Mutations in a nanobody designed against carboxysome shell protein CcmK

Target, the bacterial carboxysome shell protein CcmK: MPMAVGAIETLGFPAVLASADAMVKAASVTIVYYGIAESGRMIVAVRGHVAEVQTAVAAGIVAGEEVYGGEVITHYIIPNPPENVETVLPIHFTSKSEPFRIF

Starting nanobody, numbered sequentially along the chain: QWQLVESGGGLVQAGGSLRLSCTASGFDFSDAWMGWYRQTAGNEREWVALITDDGNAIYADSVKGRFTISRDNAKNTVYLQMNSLKPEDTAVYYCTARAKVTPGYIKRYWGQGTPVTVSS

The two are predicted to dock like this:
């Protein structure tokens, strides 16, 4: 069963919340990371089947960019990631104090 | 030196159809996510449709069932088929692209817009 990881980076907390909400409403995905990326941007990551992750990230981008003052900086889709999500995302939360995971 | 060129806009009566085209150059189209926005005078741009590099499409609620986005990677072109047009669809339609320019950064590109007028 191919599992993928999809992520969205935003400037600002309201944008990443809108993205996260849209992602889980649009597709069968699970949030596996939510927090601050190494750049200081907000990031949300989801896991699911590749097609569901594609749909989720697309919906999340639209929602994040429609928040007043919101900005989506980038997204990632990794269609066959390693088990540890942090090895494939631009985060170093072992060197930063407070990654927050939502399951 | 990227470019997005829209075409296919025009005047159409309510209930009619138009097909918009947008031809891209200067970036890797096959990896880009393509979309359409529209704007009426004095208002902010409104999202219409988006299609991923794998062909997965999503639509604004106001156009679902009437509009279809598609892409032809061999021609570097994205299309918007607009059916059952209403006067409320009158706007300037903008093609947009989200393309990777460096690792970890996606740049948004905008076309110049193609006007669509739907008369009652």
């Amino acid at each position: 069963m191919p599992m993928a990881v999809g992520a969205i980076e935003t400037l600002g907390f309201p944008a990443v919340l809108a993205s996260a909400d849209a992602m889980v409403k649009a597709a069968s995905v699970t949030i596996v990371y939510y927090g601050i990326a190494e750049s200081g941007r907000m990031i949300v990551a989801v896991r699911g089947h590749v097609a569901e992750v594609q749909t989720a990230v697309a919906a999340g981008i639209v929602a994040g960019e429609e928040v007043y003052g919101g900005e989506v900086i980038t997204h990632y889709i990794i269609p066959n990631p390693p088990e540890n999500v942090e090895t494939v995302l631009p985060i170093h939360f072992t060197s930063k104090s407070e990654p927050f995971r939502i399951f | 030196q990227w470019q997005l060129v829209e075409s296919g806009g025009g005047l159409v009566q309510a209930g009619g159809s138009l097909r918009l085209s947008c031809t891209a150059s200067g970036f890797d189209f096959s990896d880009a996510w393509m979309g359409w926005y529209r704007q009426t005078a004095g208002n902010e741009r409104e999202w219409v449709a988006l299609i991923t590099d794998d062909g997965n499409a999503i639509y604004a609620d106001s156009v679902k069932g009437r509009f279809t986005i598609s892409r032809d990677n061999a021609k570097n072109t994205v299309y918007l088929q607009m059916n059952s047009l209403k006067p409320e669809d009158t706007a300037v339609y903008y093609c947009t692209a989200r393309a990777k320019v460096t690792p970890g950064y996606i740049k948004r590109y905008w076309g110049q817009g193609t006007p669509v007028t739907v008369s009652s």

All structures and binding outcomes described here were computed by a predictive model, and none was measured.

Round 1. Model output for Gly104Tyr indicated impaired binding relative to the starting design. Gly104, in the binder's CDR3 loop, had only grazed target Arg41 and Thr74, and with tyrosine there the binder could not be placed reliably on the target. A bulky ring may have crowded the site or restricted a loop shape that glycine allowed. The starting design remained the current lead.

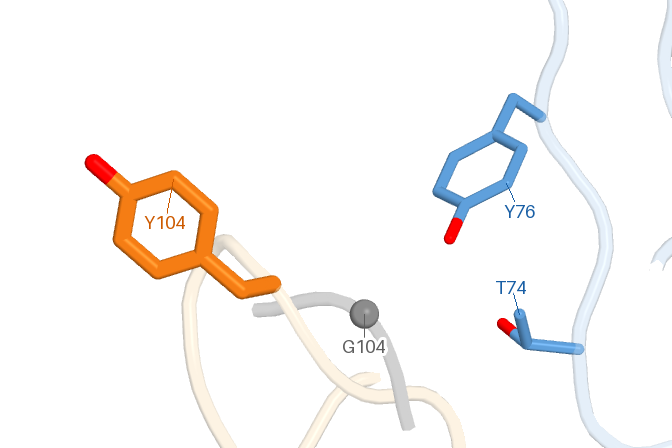
Gly104Tyr with target Thr74 and Tyr76, showing the old residue in gray, the new side chain in orange and the target residues in blue. Throughout, dashed lines are the polar contacts of just the one model drawn; the text goes by what most predictions agree on, which may be fewer bonds.

Round 2. Introducing Asn56Ser into the binder decreased its predicted affinity. Asn56, in CDR2, had lain at the edge of the interface, in faint contact with target Ala51, Gln54 and Thr55. Serine kept a polar group but shortened the side chain and removed the amide, and no dependable complex emerged. Such faint contacts did not readily explain the loss, and the mutation was dropped.

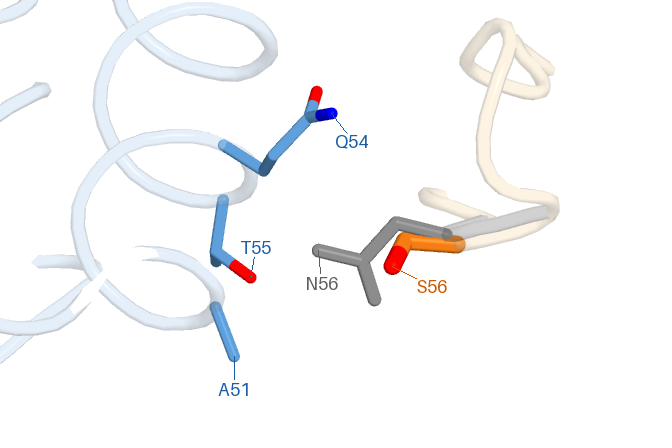
Asn56Ser laid onto the earlier design's pose, with target Ala51, Gln54 and Thr55.

Round 3. Predicted affinity for the Tyr105Arg variant stayed about the same. The CDR3 tyrosine had rested against target Ile73. Arginine gave up that contact and formed a salt bridge with target Glu71, but also brought its positive charge close to target Arg41. The new attraction may have been offset by repulsion and lost packing. Tyr105 was retained.

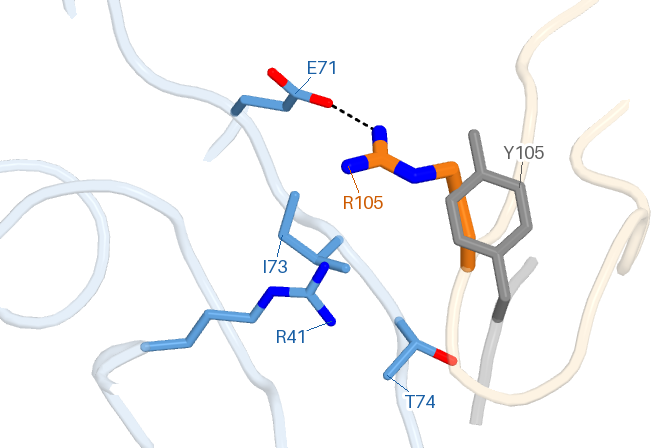
Tyr105Arg with target Arg41, Glu71, Ile73 and Thr74.

Round 4. Given Gly104Glu + Ile106Leu, both in CDR3, the model expected essentially unaltered binding. Glu104 only brushed target Arg41, Ile73, Thr74 and Tyr76. Ile106 had leaned on target Thr74 and His75, whereas Leu106 kept Thr74, lost His75 and made a backbone-to-backbone hydrogen bond with target Ile73. Binder framework residue Tyr37 also gained a hydrogen bond to target Glu65. The gains and losses apparently balanced, and neither mutation was carried forward.

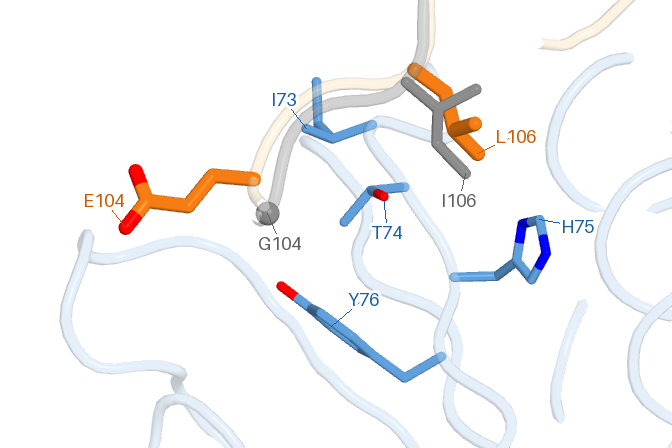
Gly104Glu + Ile106Leu with target Ile73, Thr74, His75 and Tyr76.

Round 5. Asn56Tyr + Tyr105Asn yielded a binder predicted to grip the target far less firmly than the current lead. The pair put a large ring where CDR2 had skimmed target Ala51, Gln54 and Thr55, and removed the CDR3 ring that had lain against target Ile73. The variant's binding mode was uncertain, and either mutation could have been responsible. Both were discarded.

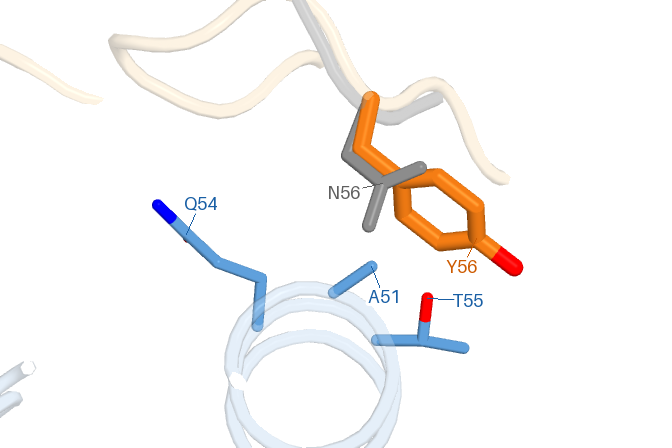
Asn56Tyr superimposed on the earlier design's pose, with target Ala51, Gln54 and Thr55.

Round 6. Arg98Trp was flagged as a predicted loss of affinity. Arg98, in CDR3, had engaged a target helix by packing against Ile61 and forming a salt bridge with Glu65. Tryptophan offered nonpolar surface but no charge, and the variant had no well-defined position on the target. Losing the charge pair was a plausible cause, and Arg98 was kept.

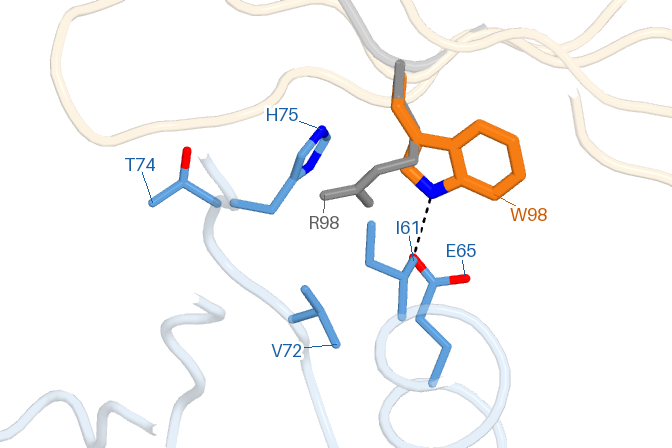
Arg98Trp with target Ile61, Glu65, Val72, Thr74 and His75.

Round 7. Model output for Asn56Asp pointed to impaired binding. Aspartate nearly matched the shape of the asparagine beside target Ala51, Gln54 and Thr55, but replaced its hydrogen-bond donor with a negative charge. No trustworthy complex was obtained. Together with the serine result, this suggested a preference for the neutral amide, although its marginal contacts did not show why. Asn56 stayed.

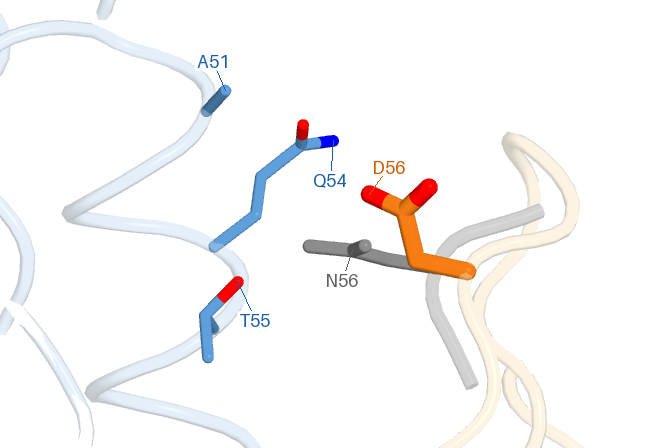
Asn56Asp with target Ala51, Gln54 and Thr55.

Round 8. Introducing Arg108Tyr greatly decreased the binder's computed affinity. Arg108, in CDR3, had lain along target Glu65 and, like binder Arg98, formed a salt bridge with it. A neutral tyrosine could not reproduce that pairing, and the variant could not be positioned with confidence. The result suggested that this acidic spot favored positive charge from both binder positions. The mutation was rejected.

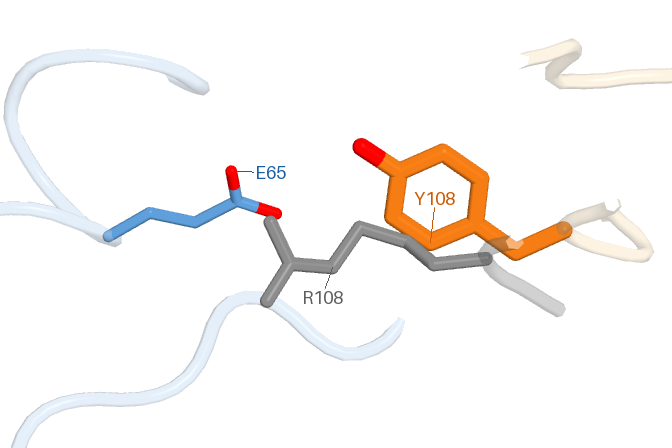
Arg108Tyr with target Glu65.

Round 9. Predicted affinity for the Arg98Leu + Ile106His variant went down sharply. Leucine removed the charge that had paired with target Glu65, while histidine put a polar ring in place of the aliphatic side chain against target Thr74 and His75. The complex was too uncertain for new contacts to be read. The loss agreed with round 6, but the mutations' effects could not be separated, and neither was kept.

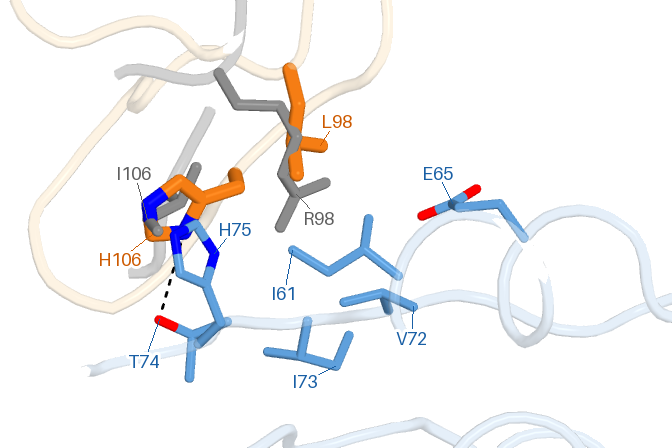
Arg98Leu + Ile106His with target Ile61, Glu65, Val72, Ile73, Thr74 and His75.

Round 10. Given Leu50Asp + Asn56Ser, the model expected greatly diminished binding. Leu50, in CDR2, had sat just within reach of target Ala58 and Val62, and binder Asn56 near target Ala51, Gln54 and Thr55. No reliable arrangement was found for the variant. Because Asn56Ser alone had cost less, Asp50 probably added to the damage by bringing a charge to a nonpolar helix face. The current lead was unchanged.

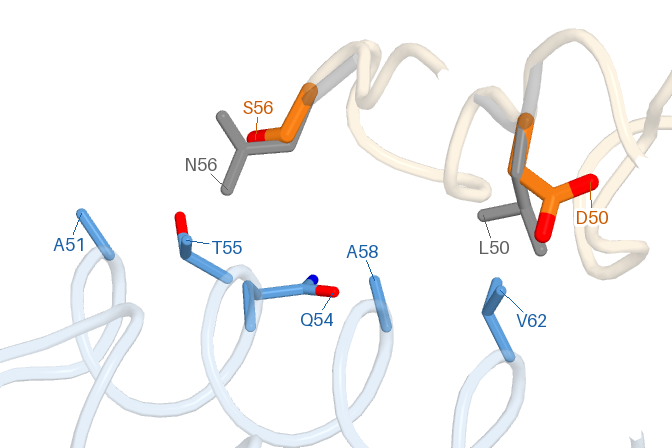
Leu50Asp + Asn56Ser laid onto the earlier design's pose, with target Ala51, Gln54, Thr55, Ala58 and Val62.

Round 11. Tyr105Phe yielded a binder expected to hold the target less firmly than the current lead. Phenylalanine preserved the ring that had met target Ile73 and lacked only the hydroxyl, yet the binder's placement became uncertain. The Ile73 contact alone did not explain this. Since arginine had been tolerated, the position may have suited a long side chain with a polar tip. The mutation was set aside.

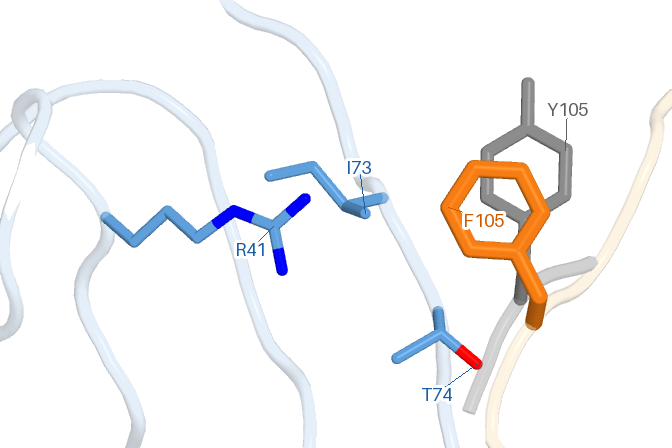
Tyr105Phe with target Arg41, Ile73 and Thr74.

Round 12. Leu50His was flagged for a large predicted loss of affinity. Leucine had made only light contact with target Ala58 and Val62, but with histidine no credible complex was modelled. As with aspartate in round 10, a polar group probably suited this nonpolar surface poorly, and here the effect could be assigned to position 50 alone. Leu50 was retained.

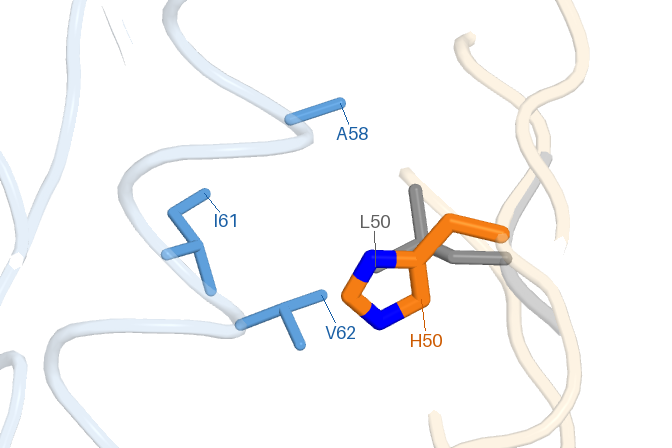
Leu50His with target Ala58, Ile61 and Val62.

Round 13. Model output for Ile106Thr + Arg108Lys indicated improved binding. Thr106 kept the contact with target Thr74, lost that with His75, and hydrogen-bonded to the backbone of target Ile73 through both its main chain and its hydroxyl. Such bonding suited a strand with exposed backbone groups. Lys108 preserved the packing and salt bridge with target Glu65. Elsewhere, binder Leu50 settled against target Ala58, and binder Thr52 against target Gln54. Neither mutation was tested alone, so the gain belonged to the pair, and this variant became the current lead.

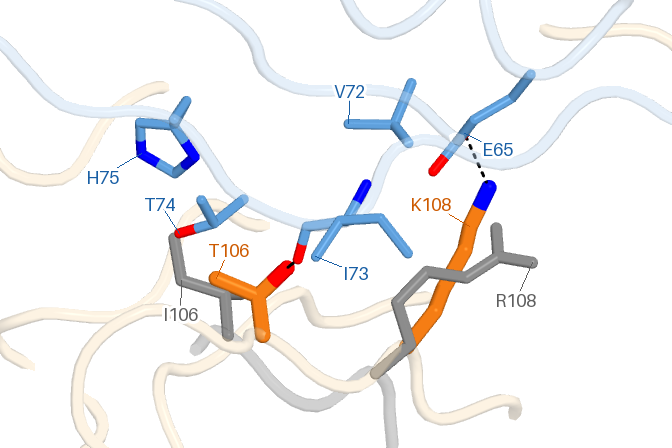
Ile106Thr + Arg108Lys with target Glu65, Val72, Ile73, Thr74 and His75.

Round 14. Introducing Thr52His into the new lead sharply decreased its predicted affinity. Thr52, in CDR2, had both touched target Gln54 and hydrogen-bonded to it, whereas the variant had no dependable binding mode. Histidine could also form hydrogen bonds, but its ring was probably too large to reproduce threonine's close fit. The mutation was dropped.

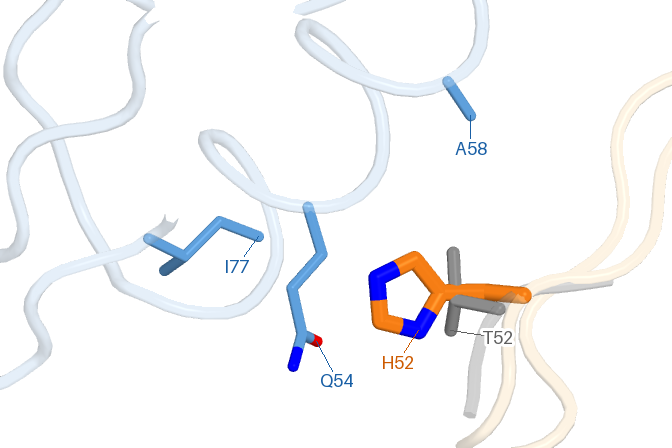
Thr52His with target Gln54, Ala58 and Ile77.

Round 15. Predicted affinity for the Arg98Tyr variant went down. In the current lead, Arg98 lay against target Ile61 and Val72, paired with Glu65 and donated a hydrogen bond to the Val72 backbone. Tyrosine kept only the Ile61 contact, and new packing between binder Lys100 and target His75 did not compensate. This supported the inference that arginine's charged, hydrogen-bonding tip mattered, and Arg98 stayed.

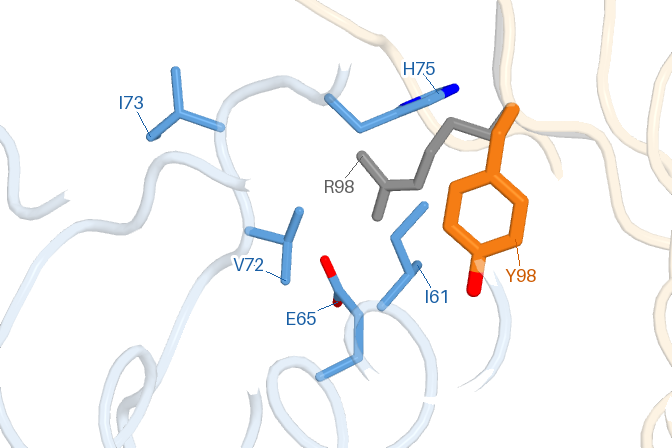
Arg98Tyr with target Ile61, Glu65, Val72, Ile73 and His75.

Round 16. Given Arg98Met + Thr106Leu, the model expected much weaker binding. Methionine resembled arginine's flexible stem but could not pair with target Glu65, and leucine lacked the hydroxyl that had reached the backbone of target Ile73. The variant could not be placed reliably. Removing polar anchors to both helix and strand plausibly explained the loss, though each mutation's share was unknown. Both were discarded.

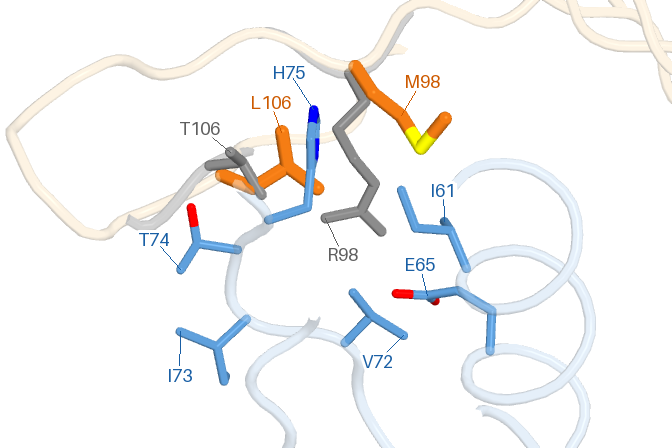
Arg98Met + Thr106Leu with target Ile61, Glu65, Val72, Ile73, Thr74 and His75.

Round 17. Leu50Arg + Tyr105Arg yielded a binder with a far looser predicted grip than the current lead. Leu50 had rested on target Ala58 and Tyr105 on target Ile73, and no convincing complex remained after their replacement. Tyr105Arg had been roughly neutral in the starting design, so the likelier cause was a long, charged residue at position 50 facing nonpolar surface. Neither mutation was adopted.

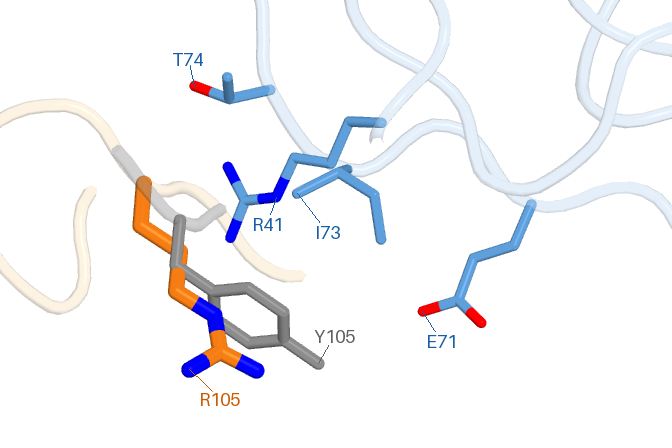
Tyr105Arg superimposed on the earlier design's pose, with target Arg41, Glu71, Ile73 and Thr74.

Round 18. Asp54Glu was flagged as a predicted gain in affinity. Binder Asp54, in CDR2, had packed against target Gln54 and hydrogen-bonded to it. Glutamate, longer by a methylene group, kept the charge and the packing but lost the hydrogen bond, so the contacts did not account for the improvement. The mutation was carried into the current lead.

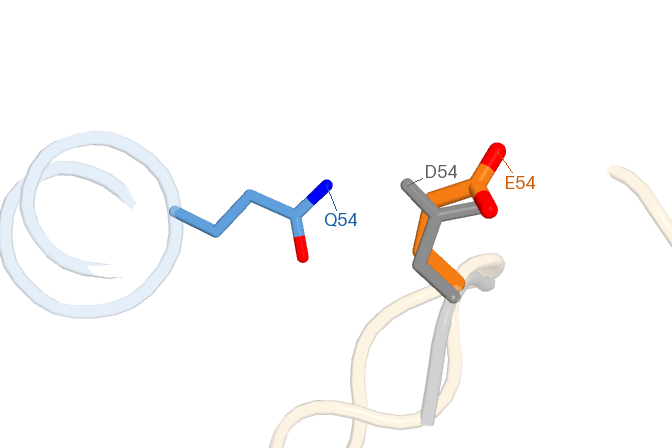
Binder mutation Asp54Glu with target Gln54.

Round 19. Model output for Trp33Phe showed improved binding. Trp33, in CDR1, had spanned target Val57, Ala58 and Ile61 on the helix and His75 and Ile77 on the strand. Phenylalanine retained the contacts with Val57, Ile61 and His75, while binder Tyr105 gained packing and a hydrogen bond with target Arg41. The smaller ring may have let the binder seat more favorably while still covering the nonpolar patch. The mutation was kept.

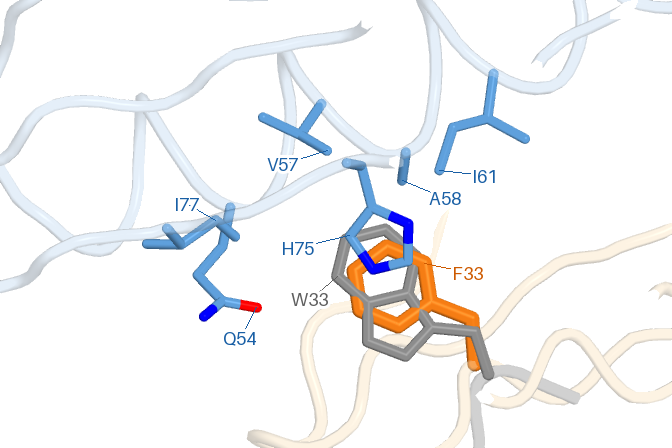
Trp33Phe with target Gln54, Val57, Ala58, Ile61, His75 and Ile77.

The best design overall carried Trp33Phe + Asp54Glu + Ile106Thr + Arg108Lys. It was predicted to bind far better than the starting nanobody, and its interface was modelled with confidence.

Final sequence: QWQLVESGGGLVQAGGSLRLSCTASGFDFSDAFMGWYRQTAGNEREWVALITDEGNAIYADSVKGRFTISRDNAKNTVYLQMNSLKPEDTAVYYCTARAKVTPGYTKKYWGQGTPVTVSS

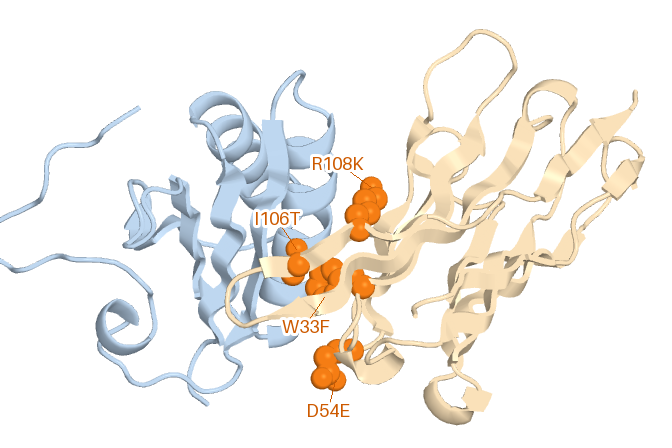
The whole final complex, with the target in pale blue, the binder in pale orange and the side chains that differ from the start as orange spheres.

Taken together, the predictions favored a binder that covered the nonpolar face of the target helix and met its Glu65 with positive charge. Binder Phe33, preferred over tryptophan, bridged target Val57, Ile61 and His75, and binder Leu50 sat on target Ala58. Binder Trp47 and Ile58, which were never varied, extended this cover over target Val62, Thr55, Ala58 and Ala59. Binder Arg98 and Lys108 formed the salt bridges to target Glu65, supported by a hydrogen bond from binder Tyr37.

Around this core, the predictions favored polar groups of suitable size. Binder Arg98, Thr106 and Lys100 hydrogen-bonded to the target strand's backbone at Val72, Ile73 and His75, respectively, although Thr106 was only ever introduced together with Lys108. Target Gln54 was met by a compact threonine at binder position 52, glutamate at 54 and asparagine at 56, while target Arg41 was engaged by binder Tyr105 and the backbone of Gly104.

The predictions disfavored uncharged replacements at binder positions 98 and 108, polar or charged residues at 50, histidine at 52, tyrosine at 104, phenylalanine at 105 and every tested substitute for Asn56. Light contact did not mark a position as free to change, since mutations at 50, 56 and 104 lowered predicted binding even though the starting residues scarcely reached the target.